Client: The site is a helical surface where leucines and a tryptophan sit among glutamates. How does a binder cover the greasy patch while accommodating the negative charges beside it?

Consultant: That is the problem posed by the exodeoxyribonuclease 7 small subunit from Actinomycetes. Every structure and outcome here is a computed prediction, with no laboratory measurement behind it.

Client: The target is: MPTTRSTHERTPHVSEKPSYEQARDQLVEVVRTLEQGGIGLAESLALWEKGEELANICQAALDDAKQRLDKAMEQD

The starting nanobody, numbered sequentially along its chain, is: QVQLVESGGGLVQPGGSLRLSCAASGFTLSDYSMGWFRQDPGKEREFVAALGRFGGIAAYADSVKGRFTISRDNAKNTLYLQMNNPKPEDTAVYYCARRSPGSYSGLPGGADYWGQGTQVTVSS

In silico complex, binder last:
């Protein structure tokens, strides 16, 4: 009973960015740390950069959802 | 010739209010994350507030939260810091800063332009 699994042996890979929820949760933690203070200027600037990277990820997910909604509403 | 020019500093009574402005030229302010930092003599600049590029996310140092508000006017290409109920501990030189655009390259960004600063003095 020969069986081949070649078509299903390799799971397609999708390069994974953090999910919206993961990026949001990380962003909240980064912002909290920046806001607490008691860190040097270099650390504040690094946290600012990381926060902006995470915010860009969140914003991209929100823009994509909005564009899908807008297209759906135009087709009415 | 990116420029950031702060204004609006001066002497203010505790419990009063003051609005700082940062006029930007050479770039569109809404394309960048912008921030306010402040500096006491002999210390490093410390974080006060930041406004995200997309305009919906603002961060505030715990020491100013609930009293200071960061905002921008895109038509005037100007960033603001509204300082309500200032305390003597808020006395400092306040700097406007633009975040470096290099974050997606994996290199640390930081602020690539700073204004010359505006002095705020809160009387005791």
């Amino acid at each position: 009973m020969p069986t081949t699994r070649s078509t299903h042996e390799r799971t397609p890979h999708v390069s994974e960015k953090p999910s919206y929820e993961q990026a949001r949760d990380q962003l909240v933690e980064v912002v909290r740390t920046l806001e607490q203070g008691g860190i040097g200027l270099a650390e504040s600037l690094a946290l600012w950069e990381k926060g902006e990277e995470l915010a860009n990820i969140c914003q991209a997910a929100l823009d994509d959802a909005k564009q899908r909604l807008d297209k759906a509403m135009e087709q009415d | 010739q990116v420029q950031l020019v702060e204004s609006g500093g001066g002497l203010v009574q505790p419990g009063g209010s003051l609005r700082l402005s940062c006029a930007a030229s050479g770039f569109t302010l809404s394309d960048y994350s912008m921030g306010w930092f402040r500096q006491d003599p002999g210390k490093e600049r410390e974080f006060v507030a930041a406004l995200g590029r997309f305009g919906g996310i603002a961060a505030y140092a715990d020491s100013v939260k609930g009293r200071f508000t960061i905002s921008r006017d895109n038509a005037k290409n100007t960033l603001y810091l509204q300082m309500n109920n200032p305390k003597p501990e808020d006395t400092a030189v306040y700097y406007c800063a633009r975040r470096s655009p290099g974050s997606y390259s994996g290199l640390p960004g930081g602020a690539d332009y700073w204004g010359q600063g505006t002095q705020v003095t809160v009387s005791s």

How do they meet?

Consultant: The binder's framework residues F37, F47 and W114 cover the target's L34, L41, L45 and W48. Binder S33, A50, A97 and R99 also surround W48, while K65 forms a salt bridge with target E35. Each step is compared with the parent, meaning the best design so far.

Client: What does M34V, in the binder's CDR1, do?

Consultant: Predicted binding is stronger, and this becomes the parent. Methionine and valine both only graze target W48, so contacts don't explain the gain. The shorter, branched side chain may support the loop better.

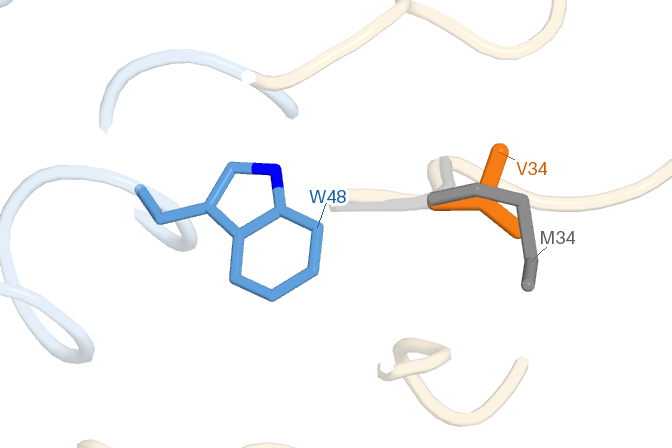
M34V near target W48, with the old side chain gray, the new one orange and target residues blue. Dashes in these pictures mark polar contacts in a single prediction; the text follows the consensus of the predictions, so the two can differ.

Client: What about A59V in CDR2 with A111M in CDR3?

Consultant: The pair is expected to reduce affinity sharply. In the parent, A59 rests against target E35 and A111 brushes L45; the variant has no reliable placement. Both changes add bulk, but either could be responsible.

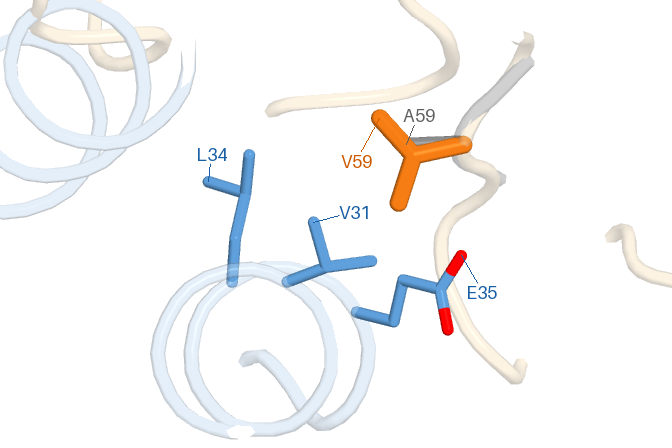
A59V overlaid on the parent's pose, with target V31, L34 and E35.

Client: And G56F, in CDR2?

Consultant: It underperforms badly in silico. The glycine has no lasting contact, whereas phenylalanine reaches target L27 and the binder shifts. Binder F47 gains L41 and L45, and R53 gains a backbone hydrogen bond to E52. However, S33 loses its hydrogen bond to W48 and its packing against E52, and F37 leaves L41. The new contacts apparently fail to repay those losses.

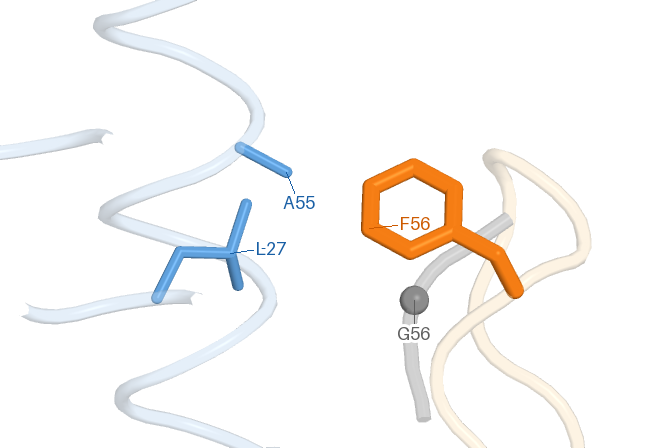
G56F with target L27 and A55, the old binder overlaid on the new pose.

Client: How does A50L fare in the same loop?

Consultant: Predicted binding is much weaker. The alanine lies against target W48, and with leucine no convincing complex emerges. Leucine suits an aromatic neighbor chemically, but there is probably only room for something small.

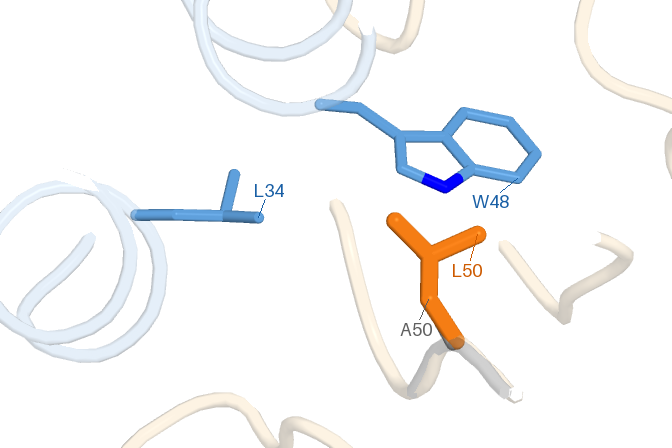
A50L superimposed on the parent's pose, beside target L34 and W48.

Client: What happens with G109N in CDR3?

Consultant: It is predicted to diminish binding greatly. The parent's glycine skims target L45 and E49, while the asparagine variant cannot be placed with confidence. The loop may rely on backbone angles that come easily to glycine.

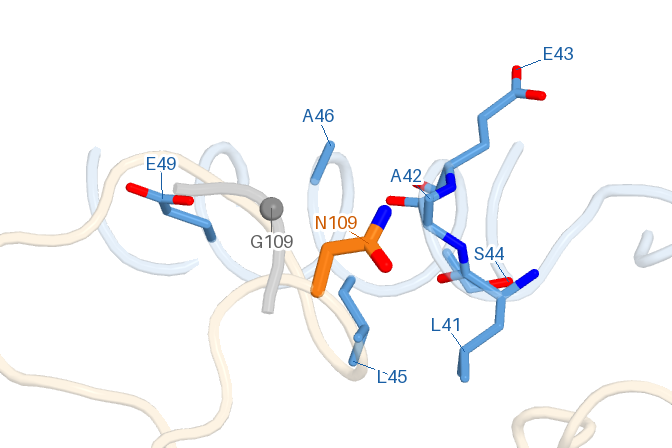
G109N overlaid on the parent's pose, near target L45 and E49.

Client: And R99Y, also in CDR3?

Consultant: Expected affinity drops steeply. Arginine lies against target W48 and E49 and forms a salt bridge with the latter, so it serves both the ring and the acid. Tyrosine lacks the positive charge, which may be why the binding geometry becomes uncertain.

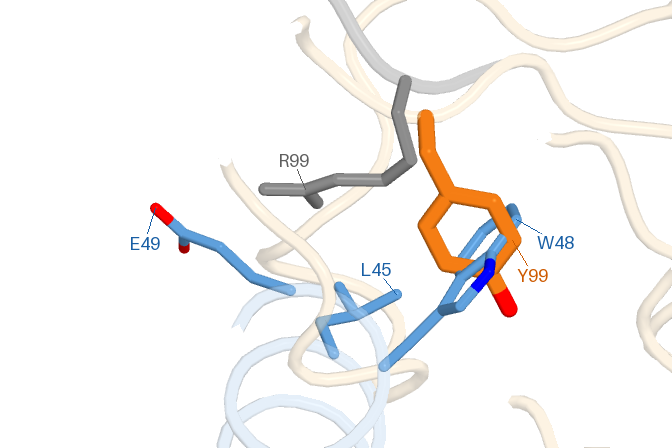
R99Y placed on the parent's pose, with target L45, W48 and E49.

Client: Suppose R99Y comes with F54G in CDR2?

Consultant: This also falls far short in silico, with no dependable pose. Besides the arginine, it removes a ring that rests on target N56 and Q59. Since R99Y alone does similar damage, we learn little about F54G.

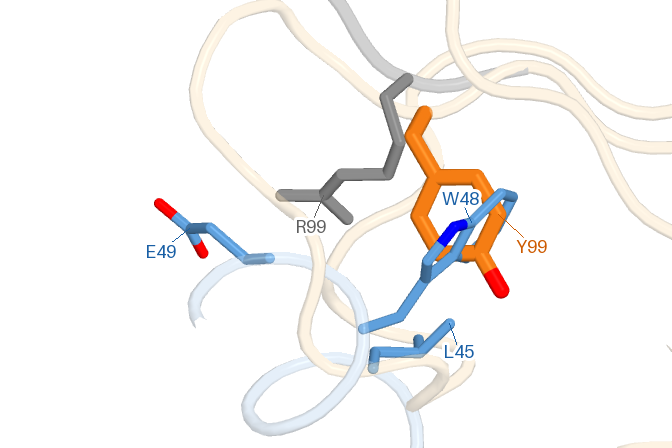
R99Y from the double variant, overlaid on the parent's pose near target W48 and E49.

Client: What does S33K do in CDR1?

Consultant: Predicted binding is far weaker. Serine fits against target W48 and E52 and hydrogen-bonds to both; lysine leaves the complex poorly defined. A positive charge near glutamate sounds attractive, but this side chain is probably too long for the space.

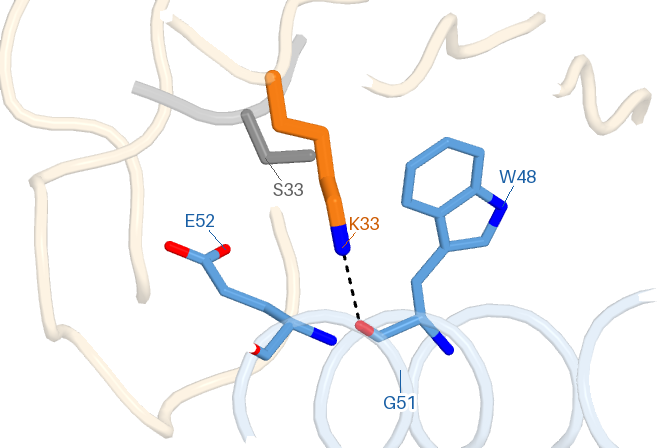
S33K beside target W48, G51 and E52.

Client: How about G35S in CDR1 with Y104F in CDR3?

Consultant: Together they are expected to reduce affinity substantially. Binder G35 grazes target W48, Y104 grazes E49 and E53, and the variant finds no trustworthy arrangement. Crowding by serine or loss of tyrosine's hydroxyl could matter, and this step cannot separate them.

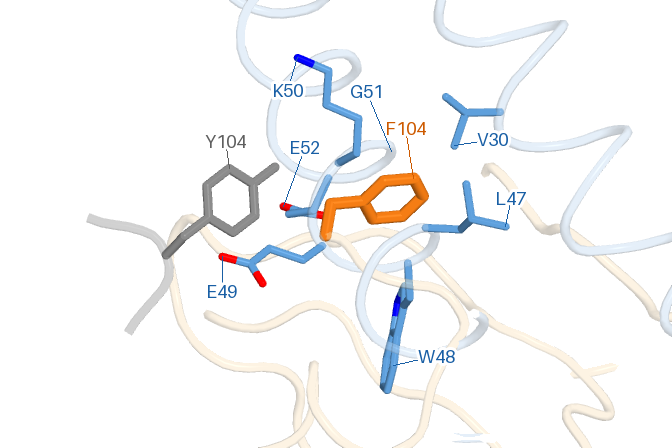
Y104F overlaid on the parent's pose, near target W48, E49 and E52.

Client: And G35A with G109F?

Consultant: That combination underperforms heavily in silico. The two glycines lightly touch the target, G35 at W48 and G109 at L45 and E49. With both replaced, the pose is unresolved. Added bulk or lost flexibility is plausible at either position.

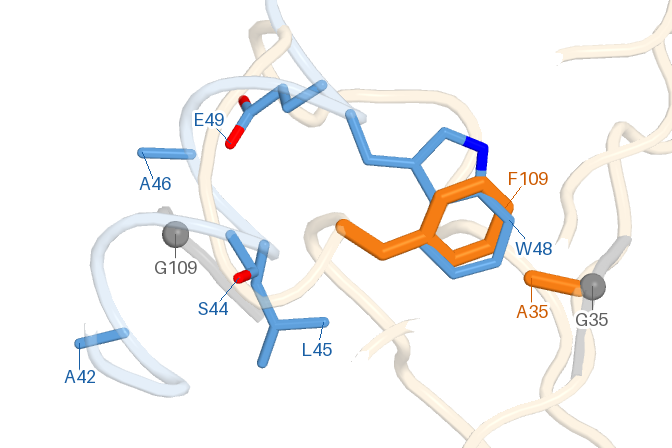
G109F and G35A superimposed on the parent's pose, with target L45, W48 and E49.

Client: What of R53H in CDR2?

Consultant: It is predicted to diminish binding severely, and no reliable complex emerges. Arginine makes only glancing contact with target E52 and N56, too little to explain so large an effect. Histidine's ring may sit awkwardly in this loop.

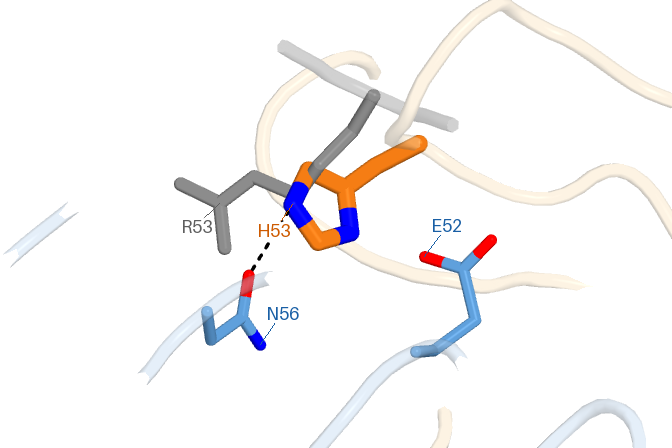
R53H near target E52 and N56.

Client: And its neighbor, F54S?

Consultant: Predicted binding is about the same, so the parent stays. Phenylalanine lies against target N56 and Q59, while serine makes no persistent contact. A ring resting on these polar residues seems to contribute little.

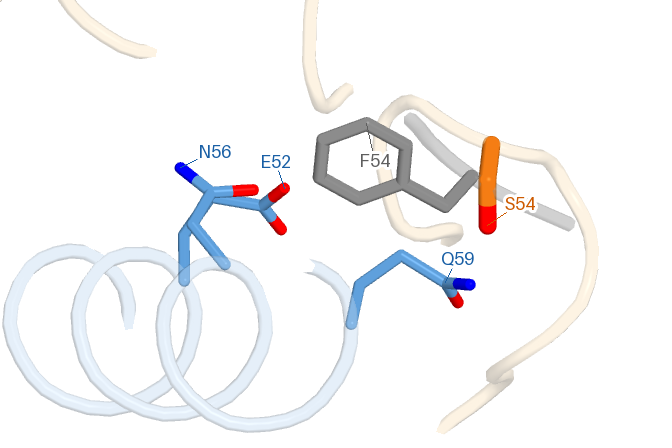
F54S with target E52, N56 and Q59.

Client: What does R98Y do in CDR3?

Consultant: Affinity is expected to fall a long way. Both residues merely brush target W48, so the contacts offer no explanation. Arginine may help hold the loop in shape.

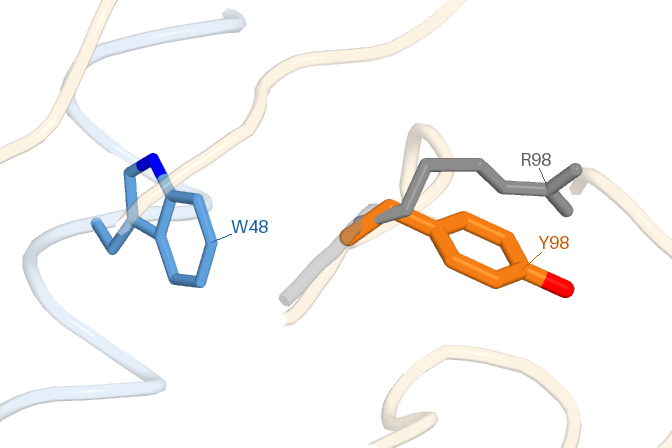
R98Y beside target W48.

Client: And Y104T, further along that loop?

Consultant: Predicted binding is much weaker. Tyrosine's light contacts with target E49 and E53 disappear with threonine. That is a small loss for such a drop, so the ring may also have a structural role within the binder.

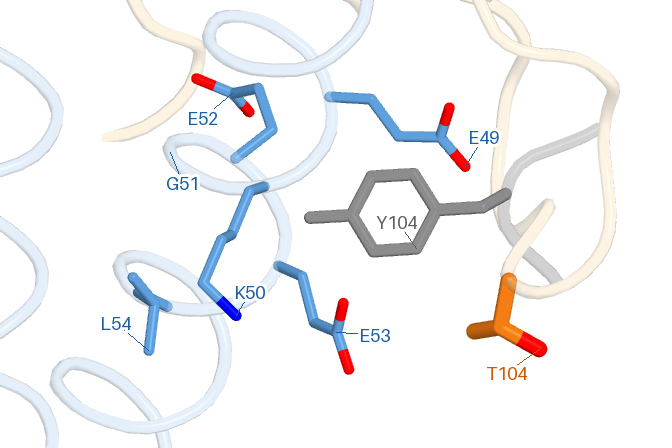
Y104T near target E49, E52 and E53.

Client: How does G110Y, also in CDR3, compare?

Consultant: It lags far behind the parent in silico. Glycine just reaches target L45 and E49, and tyrosine leaves the binder's position in doubt. A large ring could obstruct the approach to the helix or distort the loop.

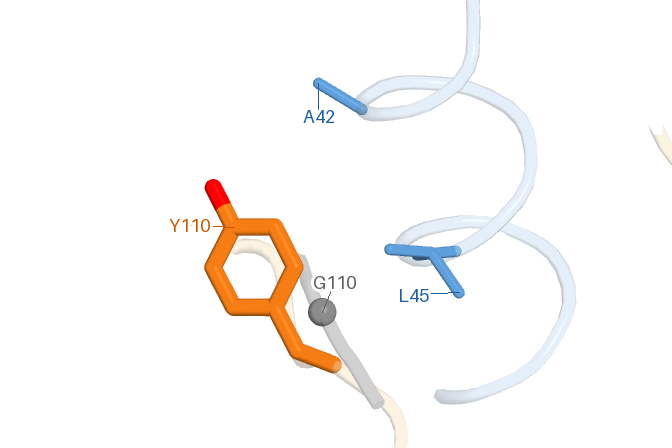
G110Y with target A42 and L45.

Client: Back in CDR2, what about F54T?

Consultant: Expected affinity is essentially unchanged, and the parent is kept. Threonine gives up the contacts with target N56 and Q59, while binder R53 gains a backbone hydrogen bond to E52. As with serine, the ring appears dispensable.

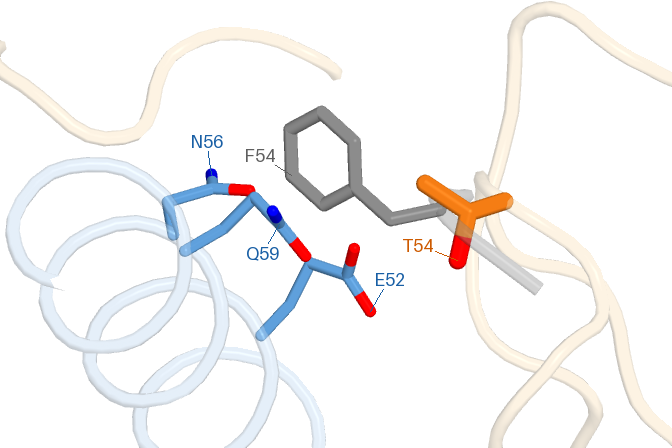
F54T beside target E52, N56 and Q59.

Client: And F54Y together with P108T in CDR3?

Consultant: Predicted binding is weaker. Tyrosine keeps the packing against target N56 and Q59 and adds a hydrogen bond to N56, while neither residue at binder position 108 makes steady contact. Losing proline's rigidity might outweigh the new bond, but neither change is isolated.

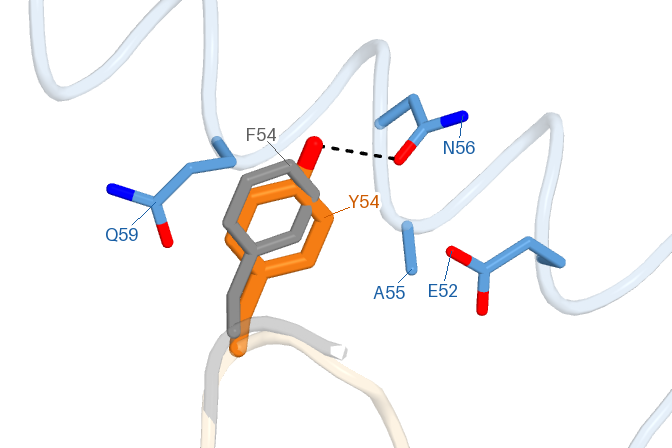
F54Y with target E52, A55, N56 and Q59.

Client: What about L107M with G109L, both in CDR3?

Consultant: The pair is expected to reduce affinity. Binder position 107 loses its faint contact with target E49, and the new L109 settles against that glutamate, a poor chemical match for leucine. A side chain can evidently fit at 109, so any preference for glycine may concern loop shape more than space. Either change could cause the decline.

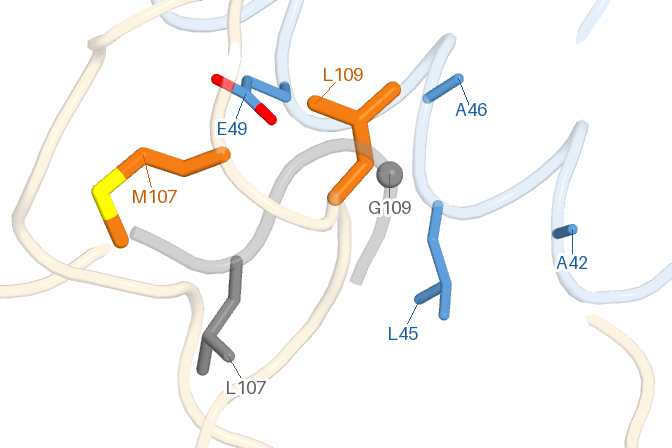
G109L and L107M near target L45 and E49.

Client: And R53G in CDR2 with S103A in CDR3?

Consultant: These are predicted to boost binding, and both are carried forward. Position 53 gives up its light contacts with target E52 and N56, and position 103 has no steady contact before or after. Elsewhere, binder R99 gains a salt bridge with E52, although S33 loses its hydrogen bond to W48 and its packing against E52, and F54 leaves Q59. Removing one arginine may free E52 for the other, but neither change can be credited alone.

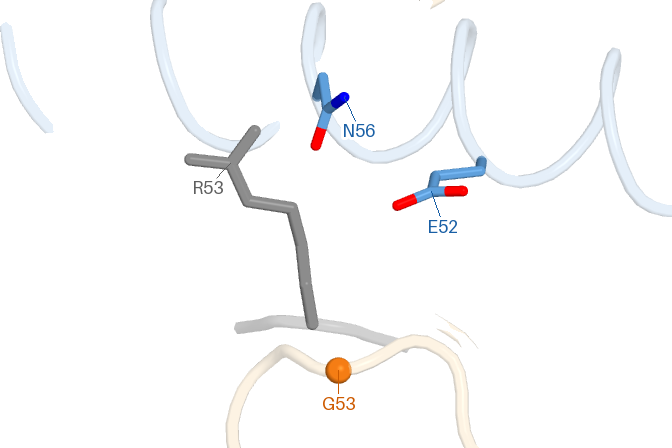
R53G beside target E52 and N56.

Client: Which design comes out best overall?

Consultant: The one carrying M34V, R53G and S103A. Its predicted binding is far stronger than that of the starting nanobody, with moderate confidence in the modelled interface.

Its sequence is: QVQLVESGGGLVQPGGSLRLSCAASGFTLSDYSVGWFRQDPGKEREFVAALGGFGGIAAYADSVKGRFTISRDNAKNTLYLQMNNPKPEDTAVYYCARRSPGAYSGLPGGADYWGQGTQVTVSS

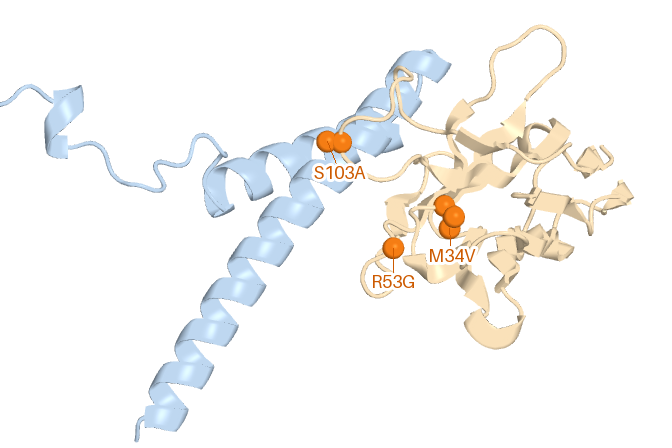
The final complex, with the target pale blue, the binder pale orange and side chains that differ from the start as orange spheres.

Client: So what does this target want from a binder?

Consultant: The predictions favor close hydrophobic cover beside well-placed positive charge. Binder F37, F47 and W114 cover the target's leucines, with E44 and R45 also at L41. Around target W48, the preference is for small residues at binder positions 33 and 50, with A97 alongside. Arginine at 99 lies against that ring and pairs with both E49 and E52. Target E35 is held by binder K65 and the backbones of Y60 and D62. These framework contacts and A97 are never varied, so their roles rest on the modelled structure alone.

Away from the main contacts, the predictions favor valine at binder position 34 and the pairing of G53 with A103, while position 54 tolerates serine or threonine. They argue against enlarging S33, A50, G56, G109 or G110, and against exchanging R99 for tyrosine. R98 and Y104 are worth keeping despite their slight contacts, probably because they support the loop that presents the arginine.